# Reshaping a nanobody against an AraC-type domain

Our target was a bacterial protein containing an AraC-type arabinose-binding/dimerisation domain, with this sequence: MPVHNWDKLERVALNPVITGKVVQTEKAMVARITCPVGQVNMHTHDFDQITNMLRGKMRWVIEGEGEFIVGPNDVMLMKAGLAHGGEVLEEAEYLDVFVPPRQDFSWYKQKL

Our starting binder was this nanobody: EVQLVESGGGVVQPGGSLRLSCAASGFDFRYYIMYWYRQAAGIERELIASISMFGRTEYVDSVKGRFTISRDNSENTMYLQMNSLRAEDTGLYYCARPLDTGNGFVLLNGDYEHYWGQGTLVTVSS

Predicted structure:
Amino acid sequence: MPVHNWDKLERVALNPVITGKVVQTEKAMVARITCPVGQVNMHTHDFDQITNMLRGKMRWVIEGEGEFIVGPNDVMLMKAGLAHGGEVLEEAEYLDVFVPPRQDFSWYKQKL
Amino acid sequence: EVQLVESGGGVVQPGGSLRLSCAASGFDFRYYIMYWYRQAAGIERELIASISMFGRTEYVDSVKGRFTISRDNSENTMYLQMNSLRAEDTGLYYCARPLDTGNGFVLLNGDYEHYWGQGTLVTVSS
Repeated sequence: MPVHNWDKLERVALNPVITGKVVQTEKAMVARITCPVGQVNMHTHDFDQITNMLRGKMRWVIEGEGEFIVGPNDVMLMKAGLAHGGEVLEEAEYLDVFVPPRQDFSWYKQKL
Repeated sequence: EVQLVESGGGVVQPGGSLRLSCAASGFDFRYYIMYWYRQAAGIERELIASISMFGRTEYVDSVKGRFTISRDNSENTMYLQMNSLRAEDTGLYYCARPLDTGNGFVLLNGDYEHYWGQGTLVTVSS
């Protein structure tokens, strides 16, 4: 099925804290994520991440680049290997693009 | 190597005060939520306070108004100021830093695996 609607997709647990909706090809994944107020510890991963803010507010740190306040319509670029993290100040919703598709979400492990 | 070293424990009378310190090394202290836990004899460790990378604090009800968590990022040190101490505050006090959880999200209640210090003993006795 090549055409999807975010509103009609099933919401799944991506890890113990966050939920989202996922579509993917062999080469890229897009996740629409709702993230509650709280801290996201600094971490790294071996895929590129592009975060497109839809709503909410975050105070974000990207290794070597500094601290940013991000809100609706902001886009963050986190190349593979860069440490990043911060604090979700207001419940946020955003689109994450992962290249290549990540395989470490809770629902993905359950289907494998 | 992540290292956390607690100090400042001791013996005090009820109503007294102590200030605990946690010296951190082996990681960029600025970027991590930090926790204080305590453990009474025969009981599992319990979370008592947290402080986010940007200074937002949370406390369990039993210590609110009596304990104050703080951090000094220039000294890589977290503190716990404990006032109005009670007998039930007796225990081994640990600082903790969470392990990463894949995409980094951490619950403030501390349900994740942590790096731990060795602990510092607080005894409140009459």

Let's begin with the site, a stretch of target strands and neighbouring loops. The nanobody's CDR3 paired backbone to backbone with target Q39 and N41 and covered a hydrophobic patch around target V17. CDR1 rested against target Q39, N41, M42 and V61, while CDR2 gathered around target G86 and E87. Residues are numbered sequentially along each chain, without an antibody numbering scheme.

Every structure and every effect on binding here was computed, and none was measured. Each design was made from the baseline, the best sequence up to that point, and its swaps were carried forward only if it ranked better.

## 1. M53N

We start in CDR2 with M53N, which lowered predicted affinity. The methionine had packed against target Q39 and G86, with a backbone hydrogen bond to Q39. Asparagine is shorter and polar, so it may have been a poor substitute in that packing, but the new design could not be placed reliably on the target.

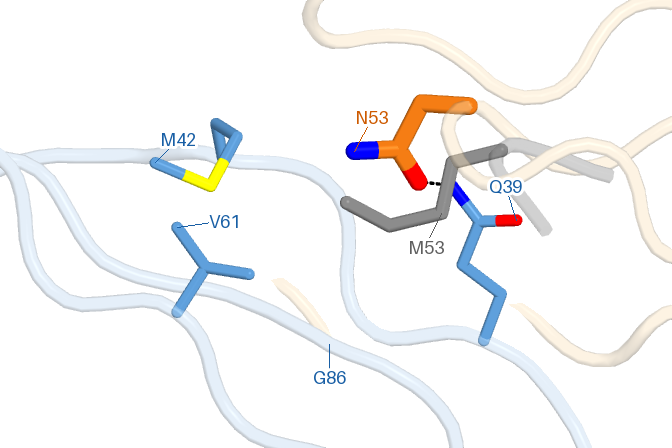
M53N beside target Q39, M42, V61 and G86, with the old side chain in gray, the new one in orange and target residues in blue. These views use one predicted model apiece and draw its polar contacts as dashes; the text counts only contacts that most of the models share.

## 2. F105Y

The CDR3 swap F105Y left computed binding about the same. Phenylalanine had nestled among target V17, I18, C35, P36, G38 and V40. Tyrosine kept that packing except at G38 and added a hydrogen bond to the backbone of target P36. The patch seemed to accept either aromatic ring, with no net reward for the hydroxyl.

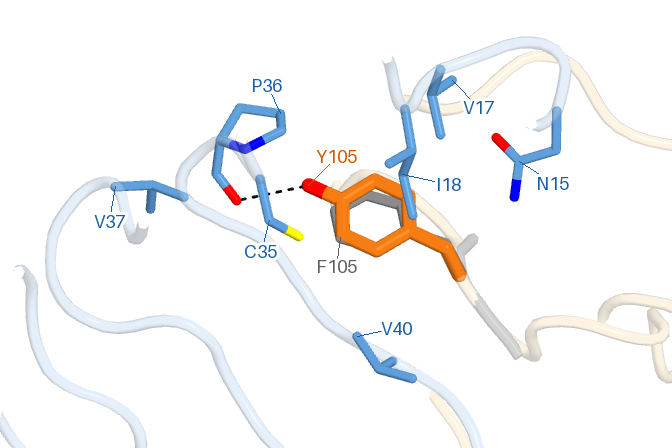
F105Y among target V17, I18, C35, P36 and V40.

## 3. L107Y

With L107Y, also in CDR3, the design ranked about level with the baseline. Tyrosine leaned on target V17 just as leucine had, offering a different hydrophobic surface to the same partner. Elsewhere, binder M53 picked up packing on target M42, and binder N103 on target N15, to no evident advantage.

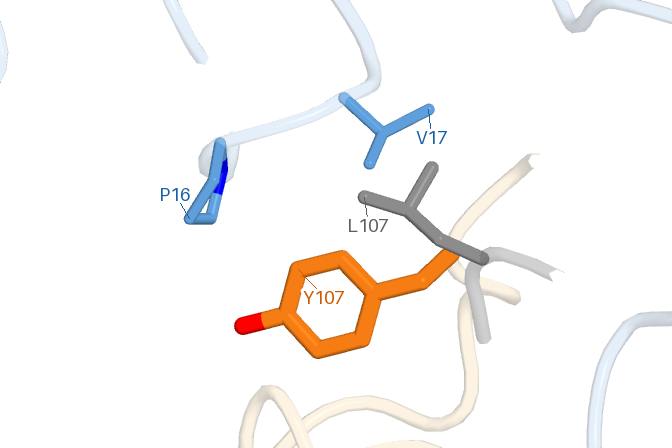
L107Y next to target P16 and V17.

## 4. E113D

Farther along CDR3, E113D made no real difference to predicted affinity. Neither glutamate nor aspartate kept up any contact with the target. Shortening this side chain while preserving its charge presumably changed little that the target could feel.

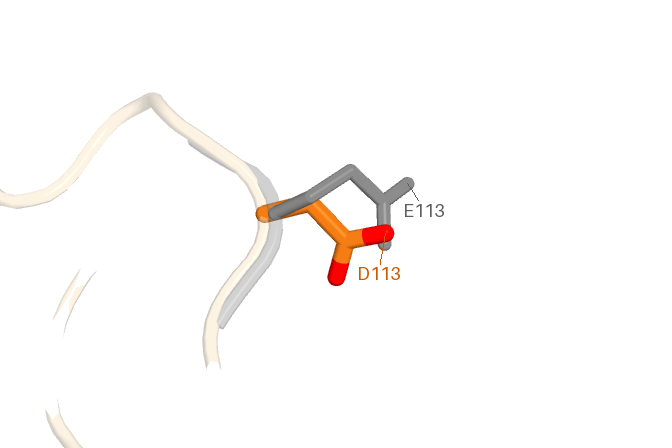
E113D, with the old binder laid onto the new pose and no target residue near enough to draw.

## 5. Y31L+M53L

Y31L+M53L, spanning CDR1 and CDR2, gave a poorer predicted binder. In the baseline, Y31 had lain against target M42 and V61, and M53 against target Q39 and G86. No trustworthy pose emerged for the new design. Leucine is hydrophobic but has neither a flat ring nor methionine's flexible reach, so shape may have mattered, though we cannot divide the blame between the swaps.

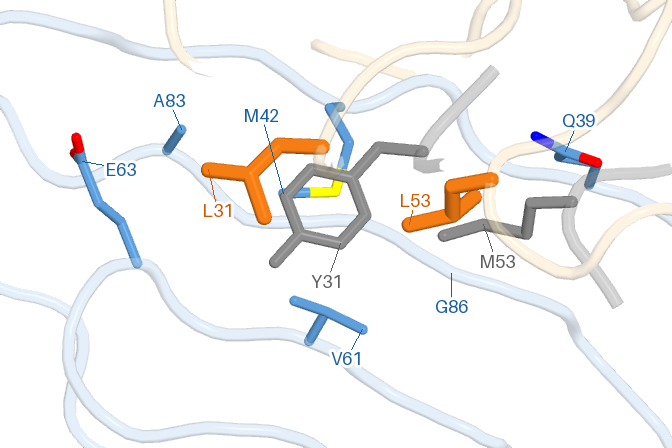
Y31L+M53L with target Q39, M42, V61 and G86.

## 6. Y31M

Computed binding went down with Y31M in CDR1. The position of this design on the target was uncertain, so we have only the old contacts to reason from. Tyrosine's broad, rigid ring probably covered target M42 and V61 in a way that a slender, flexible chain could not.

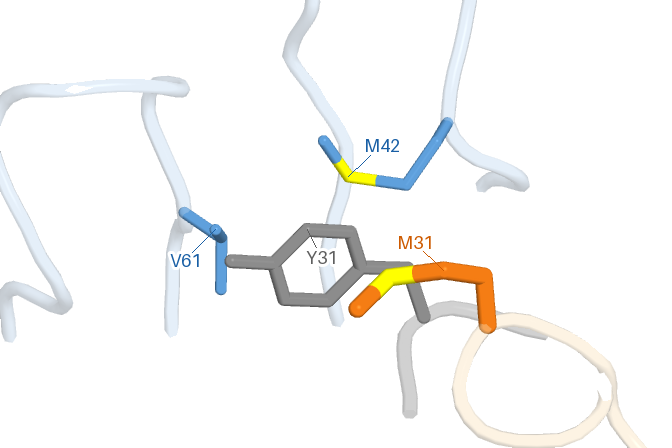
Y31M beside target M42 and V61.

## 7. N103G

Back in CDR3, N103G ranked about the same as the baseline. Asparagine's hydrogen bond to target N15 disappeared, and the glycine backbone bonded to target H43 instead. Nearby, binder V106 shifted its packing from target N41 to Q39. The loop appeared to have traded one set of contacts for another of similar worth.

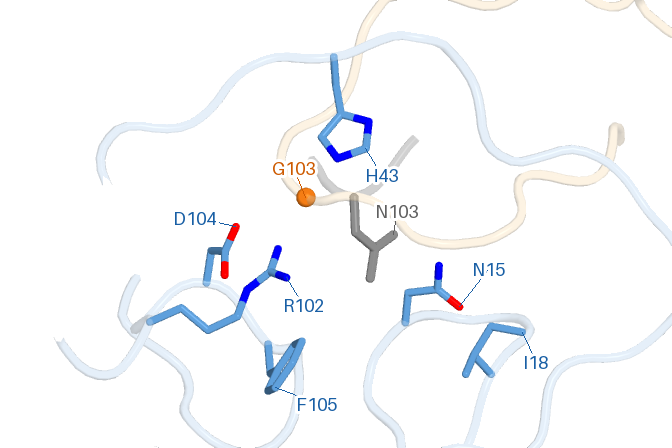
N103G with target N15, I18, H43 and R102.

## 8. M53H

Next came M53H in CDR2, and predicted affinity was lower. The calculation gave no dependable placement for this design. Histidine put a rigid, polar ring where a pliable chain had fitted against target Q39 and G86. Taken with the asparagine result, that suggested a spot suited to methionine's shape and nonpolar character.

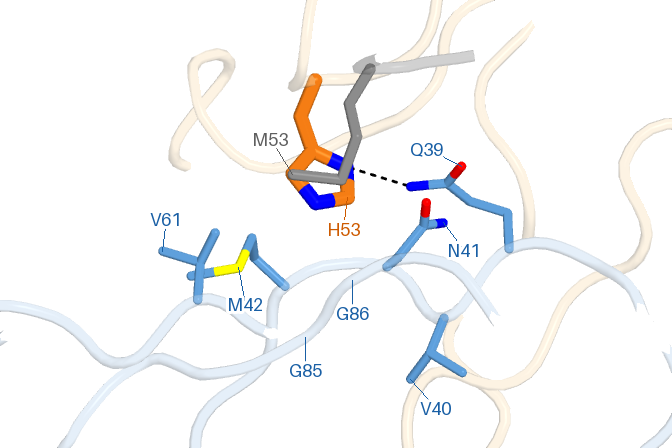
M53H among target Q39, M42, V61 and G86.

## 9. N103L

N103L, in CDR3, left predicted affinity essentially unchanged. Leucine could not keep the side-chain hydrogen bond to target N15, but it packed against L14, N15 and F105, all on the target. Hydrophobic contact seemed to pay for the lost polar one, and little more.

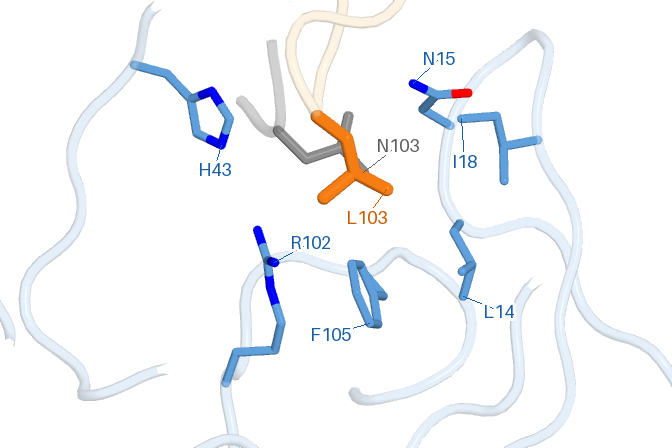
N103L near the target's L14, N15, I18 and F105.

## 10. G104P

With G104P in CDR3, computed binding went up sharply, and this design became the baseline. Glycine had offered only a hydrogen bond between its backbone and that of target N41. Proline preserved the bond and laid its ring against target V40, N41 and H43. Because proline restricts the backbone, it may also have held the loop in a shape ready to bind.

Other residues adjusted too. Binder R56 gained packing on target V37 and a hydrogen bond to the backbone of target L89. Binder N103 now packed on target N15, while binder V106 lost its packing on target N41.

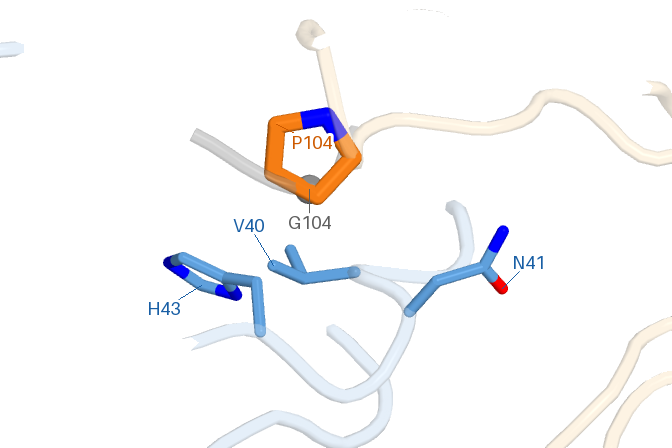
G104P beside target V40, N41 and H43.

## 11. M53H

M53H was then tried on the proline-containing baseline, where it ranked far worse. Methionine had still been packing against target Q39 and G86 and bonding to Q39 through its backbone, and once more the histidine design could not be positioned with confidence. The gain in CDR3 apparently had not relaxed the requirements on CDR2.

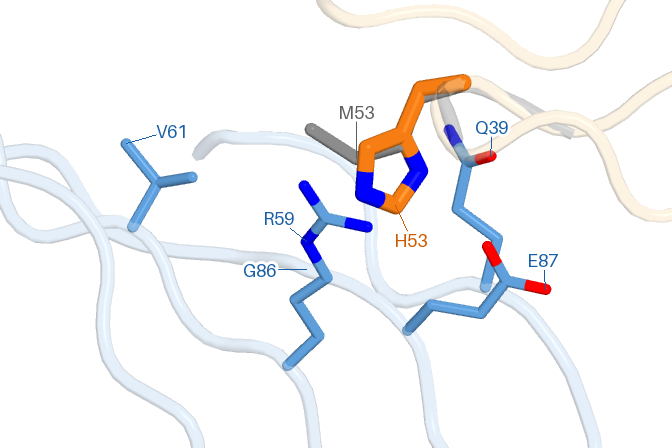
M53H laid onto the earlier design's pose, with target Q39, R59, V61, G86 and E87.

## 12. L107Y

L107Y also returned, and this time it made a poorer predicted binder. In this baseline the CDR3 leucine only grazed target V17 and V37, whereas tyrosine packed on V17. Binder I33 gained a backbone hydrogen bond to target Q39, but binder R56 lost its bond to the backbone of target L89. That bond had been absent from the starting design, which might explain why the same swap cost nothing earlier.

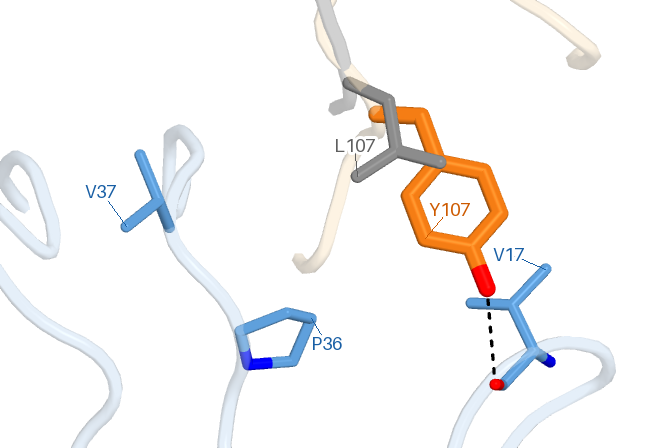
L107Y with target V17, P36 and V37.

## 13. Y32H

In CDR1, Y32H raised predicted affinity and joined G104P in the baseline. Tyrosine had made only glancing contact with target Q39 and N41, and the smaller histidine merely brushed Q39. The contacts did not explain this improvement.

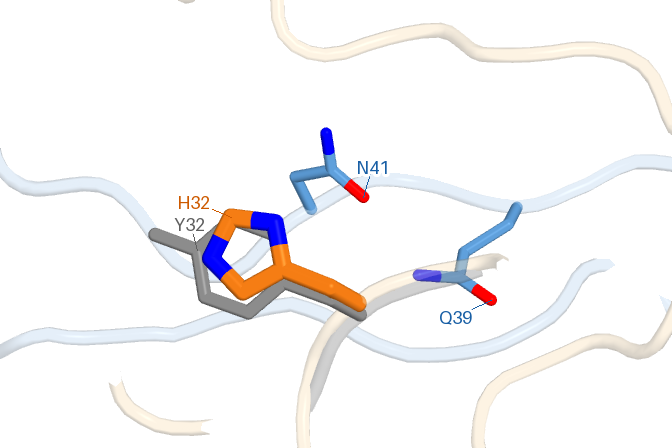
Y32H next to target Q39 and N41.

## 14. S52D+P104M

Computed binding went down steeply with S52D+P104M, and no reliable pose was found. In CDR2, serine had hydrogen-bonded to target E87, so aspartate would have brought like charges together. In CDR3, methionine removed the constraining proline ring that had fitted against target V40, N41 and H43. Either swap could have done the damage, and neither was tested alone.

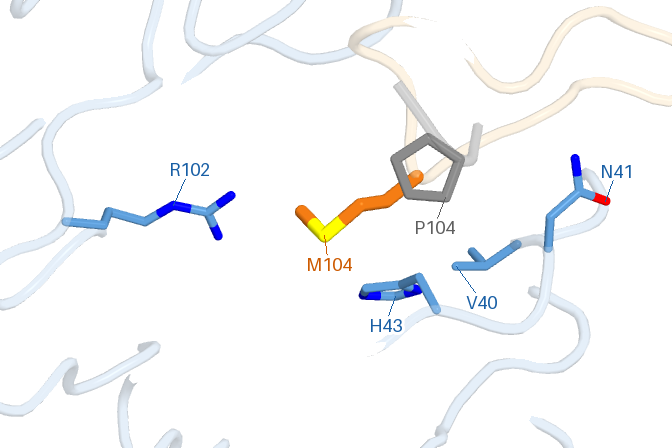
The P104M swap with target V40, N41, H43 and R102.

## 15. I33N+F105V

The pair I33N+F105V produced a far poorer predicted binder. In CDR1, isoleucine had lightly touched target Q39 and N41, and asparagine packed on Q39. In CDR3, phenylalanine had covered target V17, I18, C35 and V40, while valine reached only V17 and C35. An underfilled hydrophobic patch was a plausible cause, although the new polar side chain at binder position 33 may have contributed.

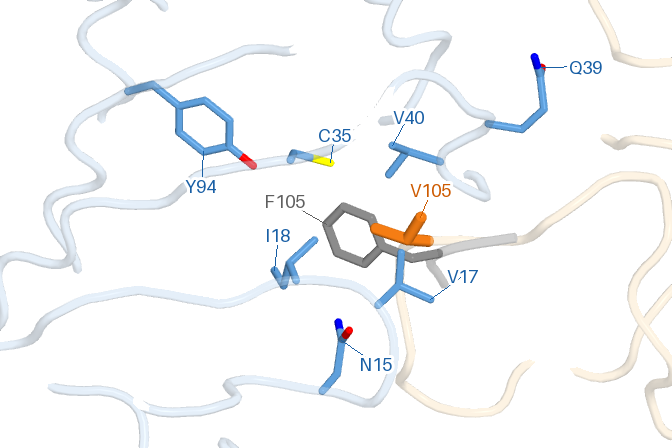
The F105V swap among target V17, I18, C35 and V40.

## 16. S52T+R56T

S52T+R56T, both in CDR2, ranked about even with the baseline. T52 retained serine's hydrogen bond to target E87 and added packing against it. T56 gave up arginine's packing on target V37 and also hydrogen-bonded to E87. Small hydroxyl-bearing side chains seemed to be an adequate alternative around this acidic residue.

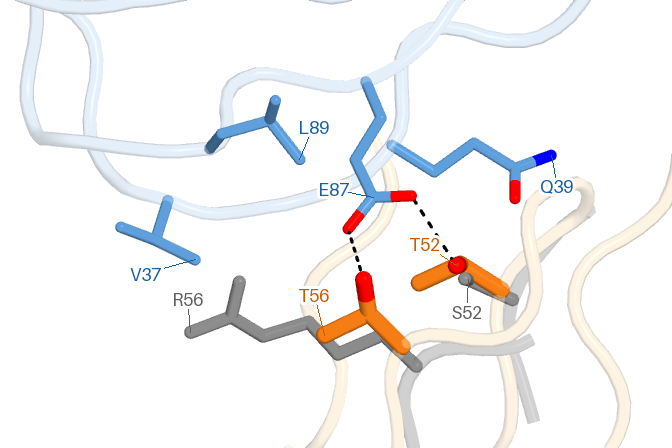
S52T+R56T with target V37, Q39, E87 and L89.

## 17. R56I

Staying in CDR2, predicted affinity was lower with R56I. Arginine had rested on target V37, whereas isoleucine packed against target E87. Threonine had also lost the V37 contact, without a net penalty in its paired design, so the likelier problem was a nonpolar side chain beside a carboxylate to which it could offer no hydrogen bond.

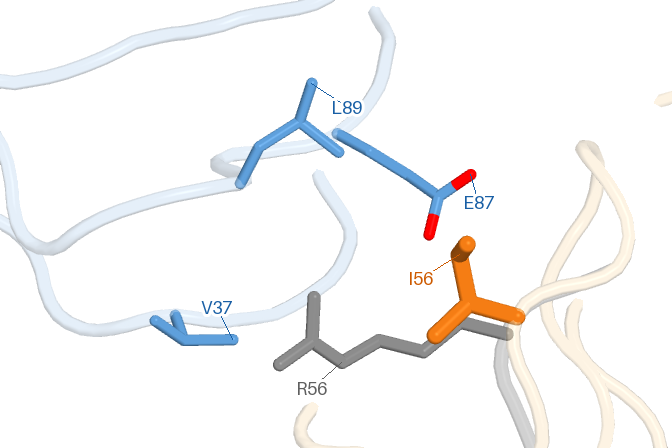
R56I beside target V37, E87 and L89.

## 18. N103F+V106Y

The CDR3 design N103F+V106Y ranked better, and both swaps entered the baseline. Asparagine had contacted only target N15. Phenylalanine spread across target L14, N15 and I18, with a backbone hydrogen bond to N15. Y106 kept valine's backbone pairing with target Q39 and added packing on target N41.

CDR1 gained contacts as well: Y31 paired its backbone with that of target M42, H32 packed on target N41, and I33 on target Q39. The larger rings may have filled out the interface, but we cannot credit either swap individually.

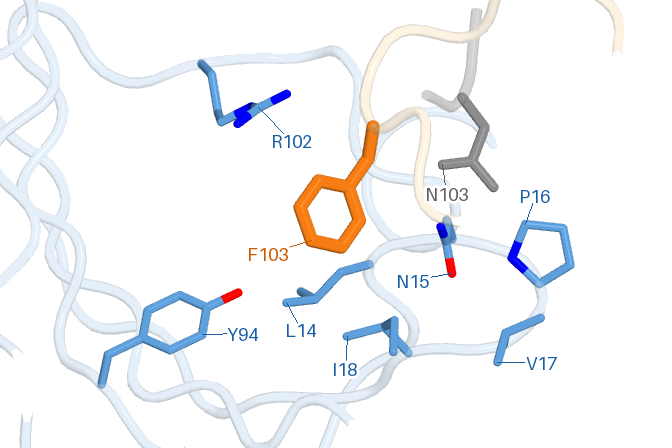
The N103F swap with target L14, N15, V17 and I18.

## 19. I33L

With I33L in CDR1, computed binding held about steady. Leucine reproduced isoleucine's packing on target Q39 and its backbone hydrogen bond to target N41. Moving the side chain's branch point appeared to matter little, and the baseline kept isoleucine.

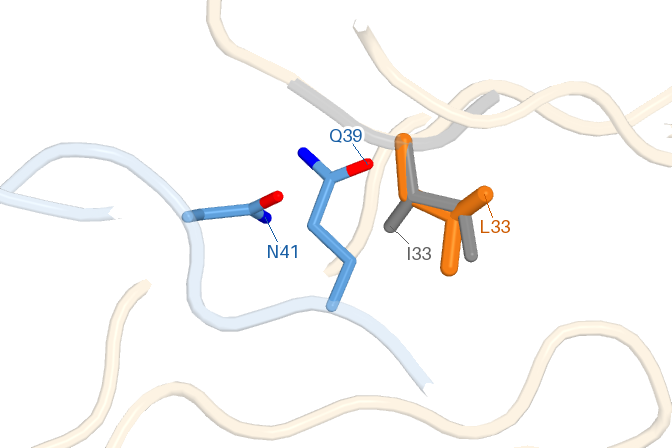
I33L next to target Q39 and N41.

## What this target wants from a binder

The best design overall came from design 18 and carried Y32H+N103F+G104P+V106Y. It ranked far better than the starting nanobody, and its interface was predicted with confidence.

Here is its sequence: EVQLVESGGGVVQPGGSLRLSCAASGFDFRYHIMYWYRQAAGIERELIASISMFGRTEYVDSVKGRFTISRDNSENTMYLQMNSLRAEDTGLYYCARPLDTGFPFYLLNGDYEHYWGQGTLVTVSS

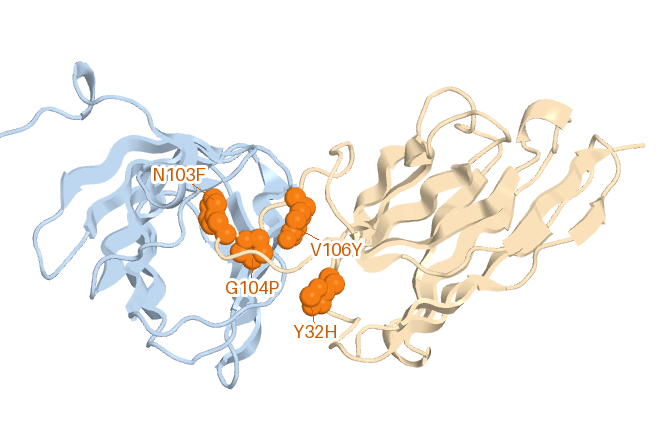
The final complex, with the target in pale blue, the binder in pale orange and the side chains that differ from the start as orange spheres.

So what should we take away? In CDR3, the predictions favored backbone pairing with target Q39 and N41, surrounded by close side-chain packing. The clearest gain was proline at binder position 104, against target V40, N41 and H43. At binder 105, either phenylalanine or tyrosine suited the patch formed by target V17, I18, C35 and V40. Aromatic rings at binder 103 and 106 were favored as a pair.

In the other loops, the predictions favored tyrosine at binder 31, over target M42 and V61, and methionine at binder 53, against target Q39 and G86. Histidine was preferred at binder 32 for unclear reasons, and either isoleucine or leucine served at 33. Target E87 was best met by hydrogen-bond donors at binder 52 and 56, either serine with arginine or a pair of threonines. Binder F54 packed on target R59, E67 and E87 but was never varied.

The predictions argued against asparagine or histidine at binder 53, methionine at 31, isoleucine at 56 and, once P104 was present, tyrosine at 107. With less certainty, because these swaps came in pairs, they also discouraged an acid at binder 52, the loss of proline at 104, asparagine at 33 and a small side chain at 105.